# Side-chain swaps in a minibinder for a head-tail adaptor protein

The target is a head-tail adaptor protein from Cyclobacteriaceae, or possibly one domain of it: MNVGGFDRLVRIEEVSITRNSYGEEVIEWVEVETVFAEKYDKLNRESFQANQLVASTSTVFTMYFLDGVTERMRLVDLDTNVIYQIEGIKEVGYREGLQLLTFTKDRFSNE

The starting design is an 88-residue helical minibinder: SKSLKKAIKLAKKLQKEAKKQPKKIRKKLLRWLRILIRLLKEGSKEAAKILKLMKKALEREGGGQKEKLKEFIKRIEKFIKFLEKENQ

The predicted pose of the binder on its target:
């Protein structure tokens, strides 16, 4: 019995570039798919080497396999509305699952 | 809208029923239903999709949980049909 596996609702989004009535490019994030995923916050030890940089927390999302997911996409945790950037994608098994290595941009307070 | 008010009422009924479910699954049911209600209020068209995802997840609970969730899953099924009918 898998009691806590894929319990987080996550929306996968991609950039859509369109032009407005003035000819300007408008960037929108549009839904690719909404899925359940397992969410695991992982301490990234390699970031400890950067001069007192606050240790960034990498978050791994595990989901069922979905064709077409790329590192240019982002994830939104629908419970918290926190946005995660995809840093890496690993297929699990043969077309069984995906592991998405992600991070949020809160590790630096420069903007 | 009459349809939106009914949808929210059905979601809140599910929320009350979720509080009666086994402790192991209660927290995630309430999380999912909180998201569902928010999306319904925002006019999102994702509600039926989310209910279908919930149904599949609960069906995988299996084992001793399956009998306890049977009526809850039936309520989800009826809700899905209601939303699909209203979107046609």
């Amino acid at each position: 019995m898998n009691v806590g596996g894929f319990d987080r609702l996550v929306r996968i989004e991609e950039v859509s570039i369109t032009r407005n009535s003035y000819g300007e490019e408008v960037i929108e994030w549009v839904e690719v798919e909404t899925v359940f995923a397992e969410k695991y916050d992982k301490l990234n030890r390699e970031s400890f080497q950067a001069n007192q940089l606050v240790a960034s927390t990498s978050t791994v999302f595990t989901m069922y396999f979905l064709d077409g997911v790329t590192e240019r996409m982002r994830l939104v945790d629908l419970d918290t509305n926190v946005i995660y950037q995809i840093e890496g994608i690993k297929e699990v098994g043969y077309r069984e699952g995906l592991q998405l290595l992600t991070f949020t941009k809160d590790r630096f307070s420069n903007e | 809208s009459k349809s939106l008010k009914k949808a929210i009422k059905l979601a809140k009924k599910l929320q009350k029923e979720a509080k009666k479910q086994p402790k192991k699954i209660r927290k995630k049911l309430l999380r999912w239903l909180r998201i569902l209600i928010r999306l319904l209020k925002e006019g999102s068209k994702e509600a039926a999709k989310i209910l279908k995802l919930m149904k599949k997840a609960l069906e995988r609970e299996g084992g001793g949980q399956k009998e306890k969730l049977k009526e809850f899953i039936k309520r989800i099924e009826k809700f899905i049909k209601f939303l699909e009918k209203e979107n046609q």

The target's site spans strand residues D7, R8, L9, R11, E31, E33 to F36 and N81, and loop residues L78 and D79. Binder helices 2 and 3 lie against this mix of charged and hydrophobic side chains.

Every verdict on binding comes from a prediction of the interface, and the structures too are computed, not measured. Each step alters the reference, meaning the best design so far, and is compared with it.

## Step 1: R60->Q

Problem: Binder R60, on helix 3, packs against target Y64. What happens with a shorter, neutral glutamine there?

Solution: The swap is expected to help, and it enters the reference. Q60 has no steady partner, but elsewhere binder W32 gains packing on target L9, binder A57 meets target F36, and binder R38 hydrogen-bonds to the backbone of target D79. Releasing Y64 may let the helices settle closer to the main site.

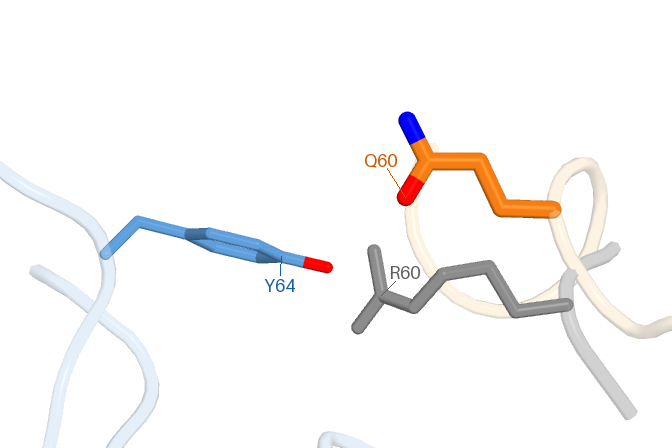
R60->Q beside target Y64, with the old side chain gray, the new one orange and target residues blue. In every panel, a dashed line is a polar contact in that particular model; the text follows the consensus of the predictions, so the two can differ.

## Step 2: R31->V

Problem: Binder R31, on helix 2, forms salt bridges with target D7 and D79, though it also lies against positively charged R8. Can valine take its place?

Solution: This is expected to hurt badly, and the reference stays. The model finds no reliable placement for the binder. Losing the attraction to the aspartates probably outweighs any relief from repulsion by R8.

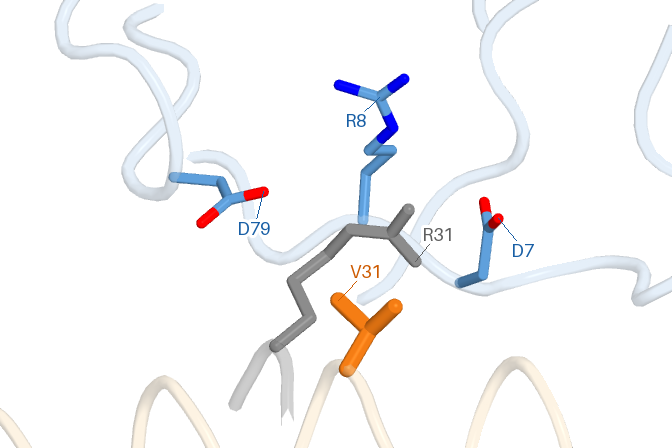
R31->V with target D7, R8 and D79.

## Step 3: E46->M + L53->K

Problem: On binder helix 3, E46 pairs with target R11 near the like-charged E31, while L53 packs on target T34 and F36. How does the design fare with methionine and lysine, respectively?

Solution: The pair is expected to hurt severely and is dropped. No dependable binding arrangement emerges. Burying lysine's charge against an aromatic ring could be costly, but this step cannot separate the two swaps.

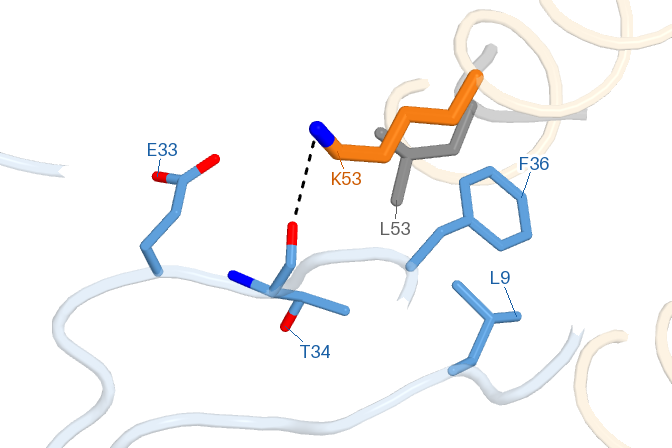
L53->K with target L9, E33, T34 and F36.

## Step 4: M54->I

Problem: Binder M54, on helix 3, only grazes target F36. Does a branched isoleucine change anything?

Solution: It is expected to help, so I54 joins the reference. Its touch on F36 is just as light. Meanwhile, binder R31 gains a hydrogen bond to the backbone of target D7, and loses its D79 salt bridge and R8 packing. These contacts do not clearly explain the gain, which might come from packing within the binder.

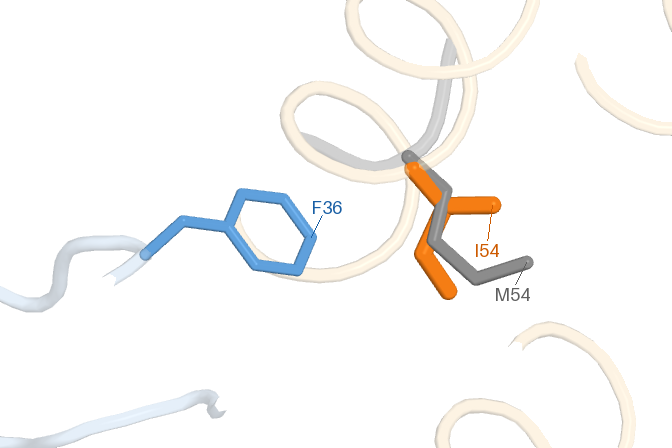
M54->I beside target F36.

## Step 5: E46->L

Problem: Binder E46 makes a salt bridge with target R11 and a hydrogen bond with T34, close to negatively charged E31. What does a nonpolar leucine do here?

Solution: Predicted binding is about unchanged, and the reference keeps E46. Leucine brushes all three target residues, while binder I50 loses its packing on target L9. The lost polar bonds and the removed repulsion may roughly cancel.

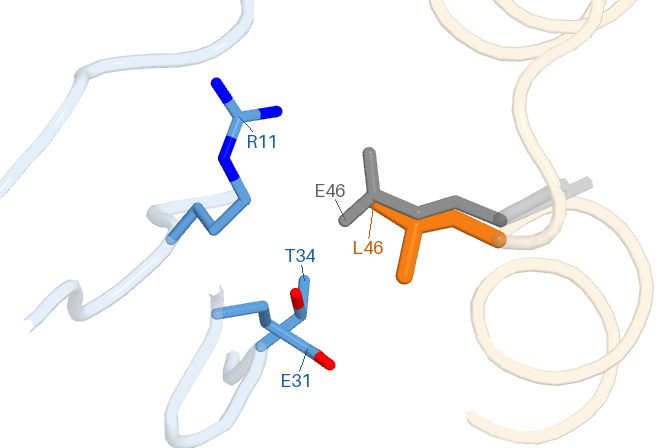
E46->L with target R11, E31 and T34.

## Step 6: Q65->I

Problem: Binder Q65, on helix 4, has no lasting contact with the target. Does a hydrophobic residue there matter?

Solution: The swap is expected to make little difference and is not kept. I65 also stays clear of the target, the likely reason. Binder R31 trades its hydrogen bond to the target D7 backbone for packing on R8.

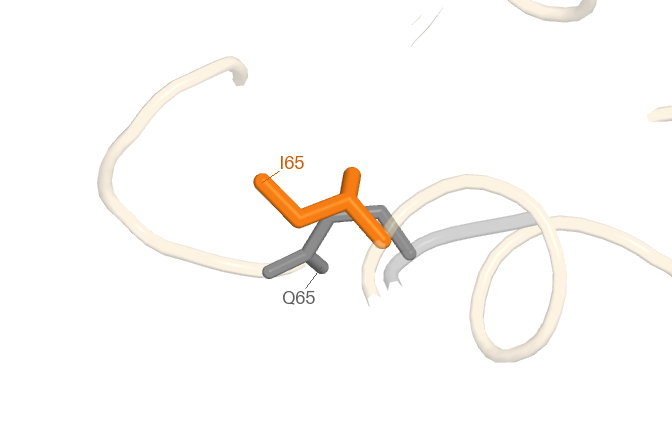
Q65->I, with no target residue near enough to be drawn.

## Step 7: L53->W

Problem: Binder L53 rests on target T34 and F36. What follows if tryptophan offers them a larger hydrophobic surface?

Solution: Tryptophan is expected to hurt greatly, so leucine stays. The prediction cannot settle on a bound position. The double ring may be too bulky for the space between helix and strand.

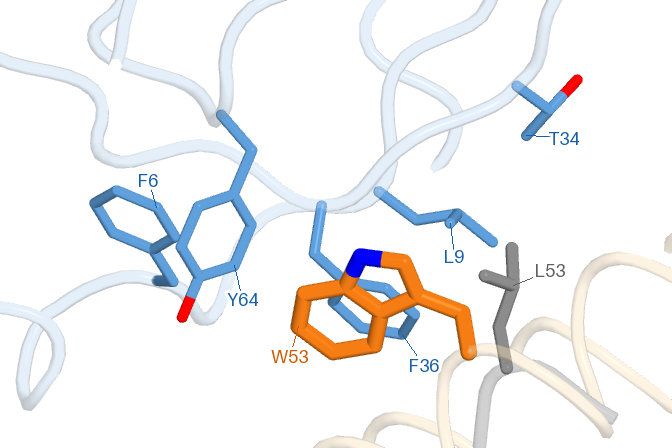
L53->W with target F6, L9, T34, F36 and Y64.

## Step 8: R38->A

Problem: Binder R38, on helix 2, hydrogen-bonds to target N81 and the backbone of L78. What is the effect of trimming it to alanine?

Solution: The trim is expected to hurt a great deal and is set aside. A38 makes no stable contact, and binder R31 again exchanges its bond to the target D7 backbone for R8 packing. Arginine's reach and hydrogen-bond donors probably secure this edge of the interface.

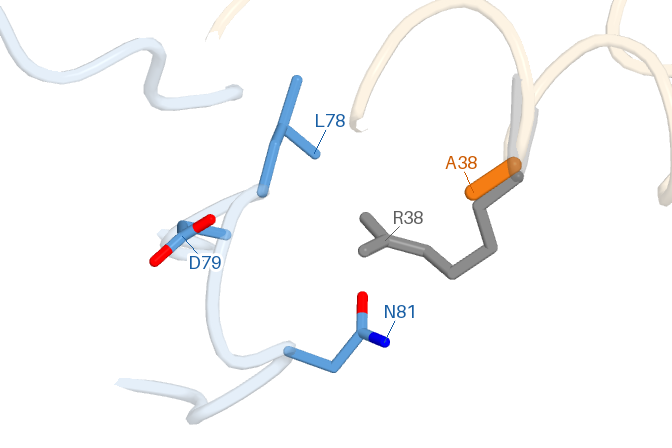
R38->A with target L78, D79 and N81.

## Step 9: E46->L + I50->V

Problem: Binder E46 still bonds to target R11 and T34, and binder I50, a helical turn away, packs on target L9. What happens when leucine at 46 comes with a smaller valine at 50?

Solution: Together they are expected to help, and both enter the reference. L46 now packs against target E31 and T34, while V50 lightly touches L9, T34 and L78. Since E46->L alone changes little, valine may make room for leucine to sit closer. I50->V is not tried alone, so its independent effect is unknown.

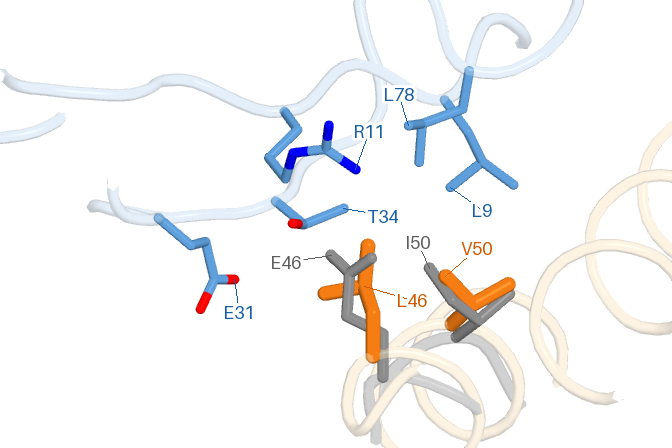
E46->L + I50->V with target L9, R11, E31, T34 and L78.

## Step 10: R38->E + A57->F

Problem: Binder R38 hydrogen-bonds to target N81 and the backbones of L78 and D79, while binder A57, on helix 3, packs on target F36. How does a charge reversal at 38 combine with a ring at 57?

Solution: The combination is expected to hurt, leaving the reference as it is. E38 only skims L78 and N81, F57 still packs on F36, and binder K28 gains a hydrogen bond to the backbone of target G4. Glutamate cannot donate arginine's hydrogen bonds, a plausible cause, although the share due to F57 is unknown.

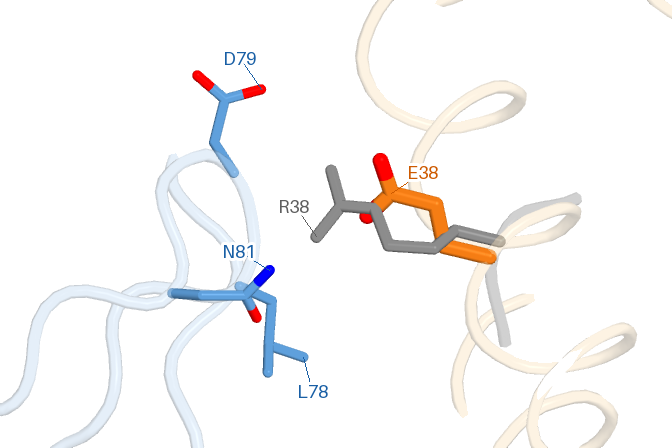
R38->E with target L78, D79 and N81.

## Step 11: L53->V

Problem: In the current reference, binder L53 packs on target L9, T34 and F36. Is the smaller valine interchangeable with it?

Solution: This swap is expected to hurt heavily and is discarded. The binder shifts, with V53 touching the same residues plus V35, and binder I54 packing on target F36. On helix 2, R31 loses its salt bridge to target D7 and its packing on D79, and W32 leaves target L9. A shorter side chain may draw helix 3 inward at the expense of helix 2.

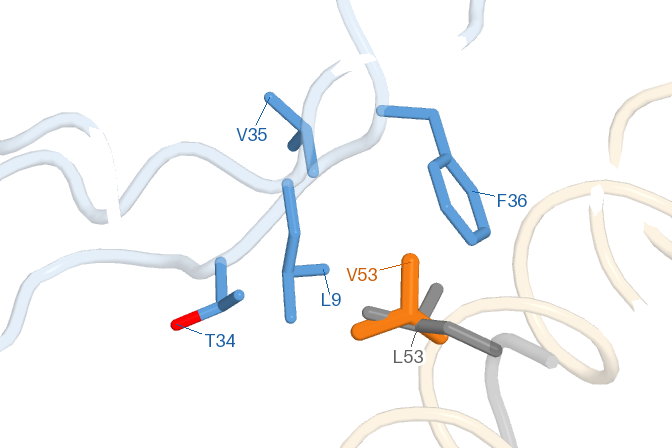
L53->V with target L9, T34, V35 and F36.

## Step 12: R38->E + L53->A

Problem: Binder R38 bonds to target L78, D79 and N81, and binder L53 covers target L9, T34 and F36. What comes of glutamate at 38 with alanine at 53?

Solution: These swaps are expected to hurt sharply, and neither is kept. The model yields no trustworthy complex. Lost hydrogen bonds and lost hydrophobic packing could both contribute.

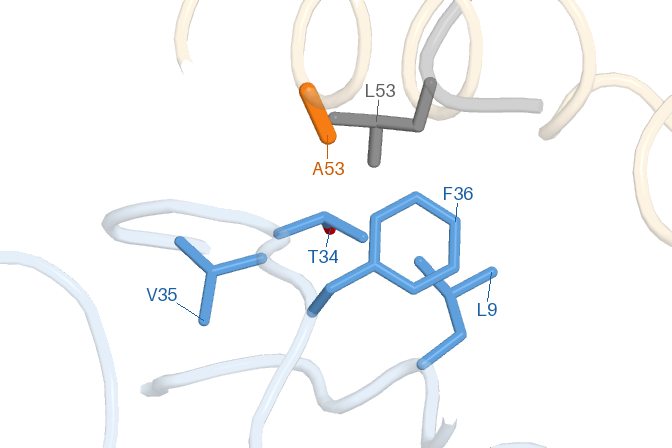
L53->A with target L9, T34, V35 and F36.

## Step 13: K28->H

Problem: Binder K28, on helix 2, packs against target D7. Can histidine do that job?

Solution: Histidine is expected to hurt substantially, so K28 remains. H28 still packs on D7, and the contacts do not account for the drop. A flexible, positive lysine may suit the acidic neighbor better than a mostly neutral ring.

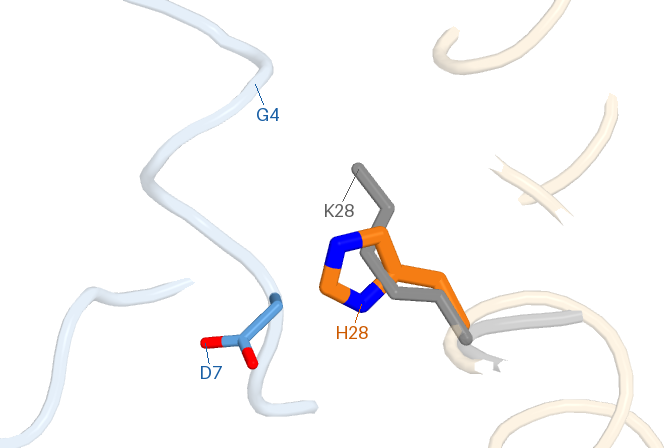
K28->H with target G4 and D7.

## Step 14: L46->K

Problem: Binder L46 lies against target E31 and T34. What if lysine brings a positive charge toward that glutamate?

Solution: The change is expected to hurt, and the reference retains leucine. K46 does form a salt bridge with E31, but no longer packs on T34. An exposed ion pair may not repay that loss, especially with positive target R11 nearby.

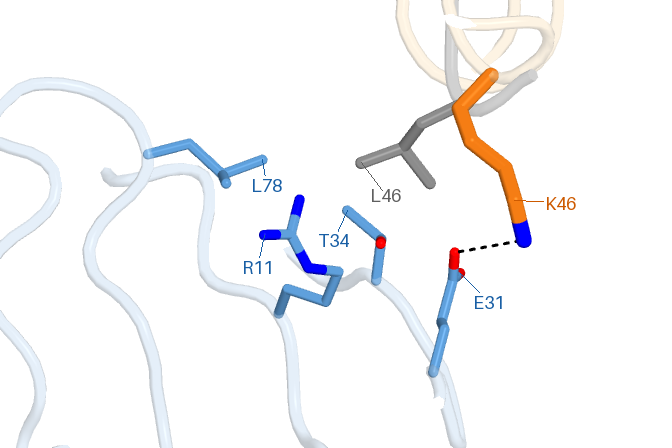
L46->K with target R11, E31, T34 and L78.

## Step 15: K28->R + L53->I

Problem: Binder K28 touches target D7, and binder L53 packs on target L9, T34 and F36. How do two chemically conservative swaps fare?

Solution: The pair is expected to hurt markedly and is not adopted. The binder moves: R28 leaves D7 to pack on target F6 and hydrogen-bond to Y64, while I53 keeps T34 and F36 but loses L9. Other contacts reshuffle, with binder R38 gaining a salt bridge to target D79 and binder W32 losing its bond to the target D7 backbone. Either swap could drive the shift.

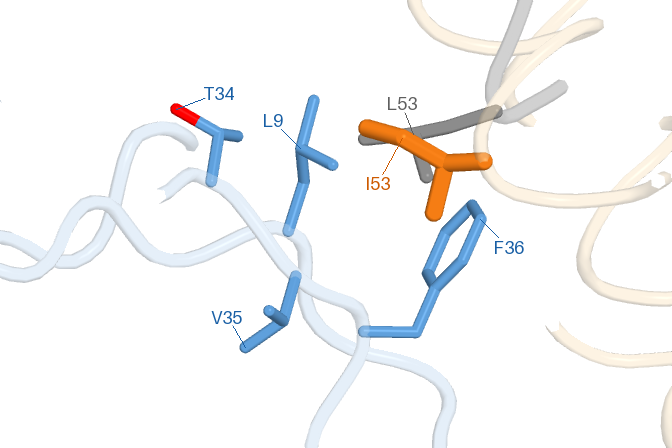
L53->I with target L9, T34, V35 and F36.

## Step 16: I35->V

Problem: Binder I35, on helix 2, packs on target L9, L78 and D79. Does removing one methyl group matter?

Solution: Little change in binding is expected, and the reference keeps I35. Valine reaches the same residues, suggesting that this spot tolerates a slightly smaller hydrophobic side chain.

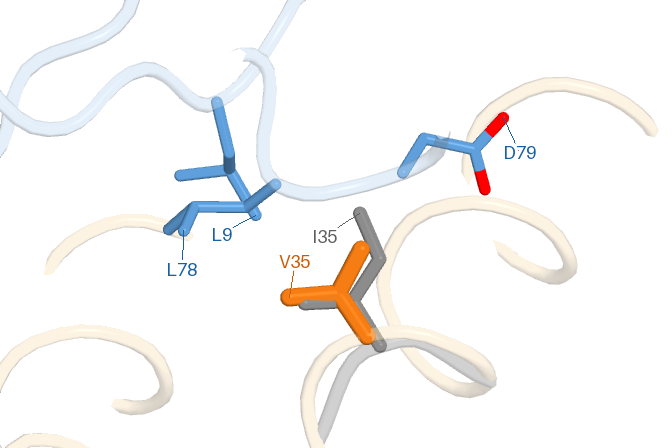
I35->V with target L9, L78 and D79.

## What the target wants from a binder

The best design comes from step 9 and carries R60->Q + M54->I + E46->L + I50->V: SKSLKKAIKLAKKLQKEAKKQPKKIRKKLLRWLRILIRLLKEGSKLAAKVLKLIKKALEQEGGGQKEKLKEFIKRIEKFIKFLEKENQ

It is predicted to bind far better than the starting design, with a confidently modelled interface.

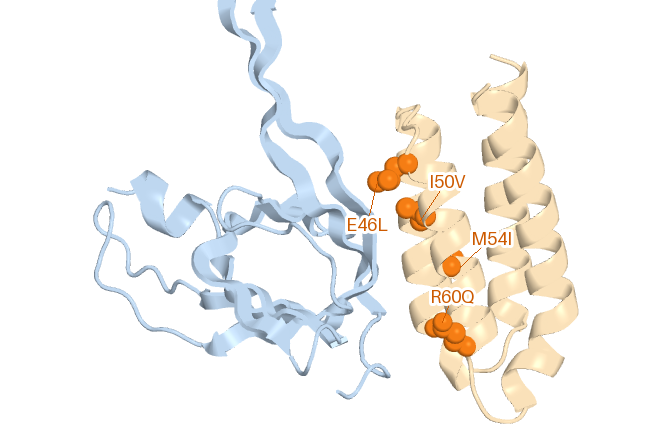
The final complex, with the target pale blue, the binder pale orange and side chains that differ from the start as orange spheres.

The predictions favor a hydrophobic center over target L9, T34 and F36, supplied by binder W32, I35, L53 and A57. Position 35 accepts valine, but position 53 appears to need leucine's shape: valine and tryptophan each fare far worse, as do the pairs containing lysine, alanine or isoleucine.

Around that center, they favor long, positive binder side chains: K28 and R31 at target D7, and R38 donating hydrogen bonds to target N81 and the L78 and D79 backbone. Binder R34 pairs with target D79, and binder K49 with target E31 and E33, though neither is varied here.

On helix 3, the favored additions are L46 together with V50, plus I54 and Q60, which themselves touch the target little or not at all. The predictions argue against shortening R31 or R38, putting histidine at 28, or trading leucine's packing at 46 for a lysine salt bridge.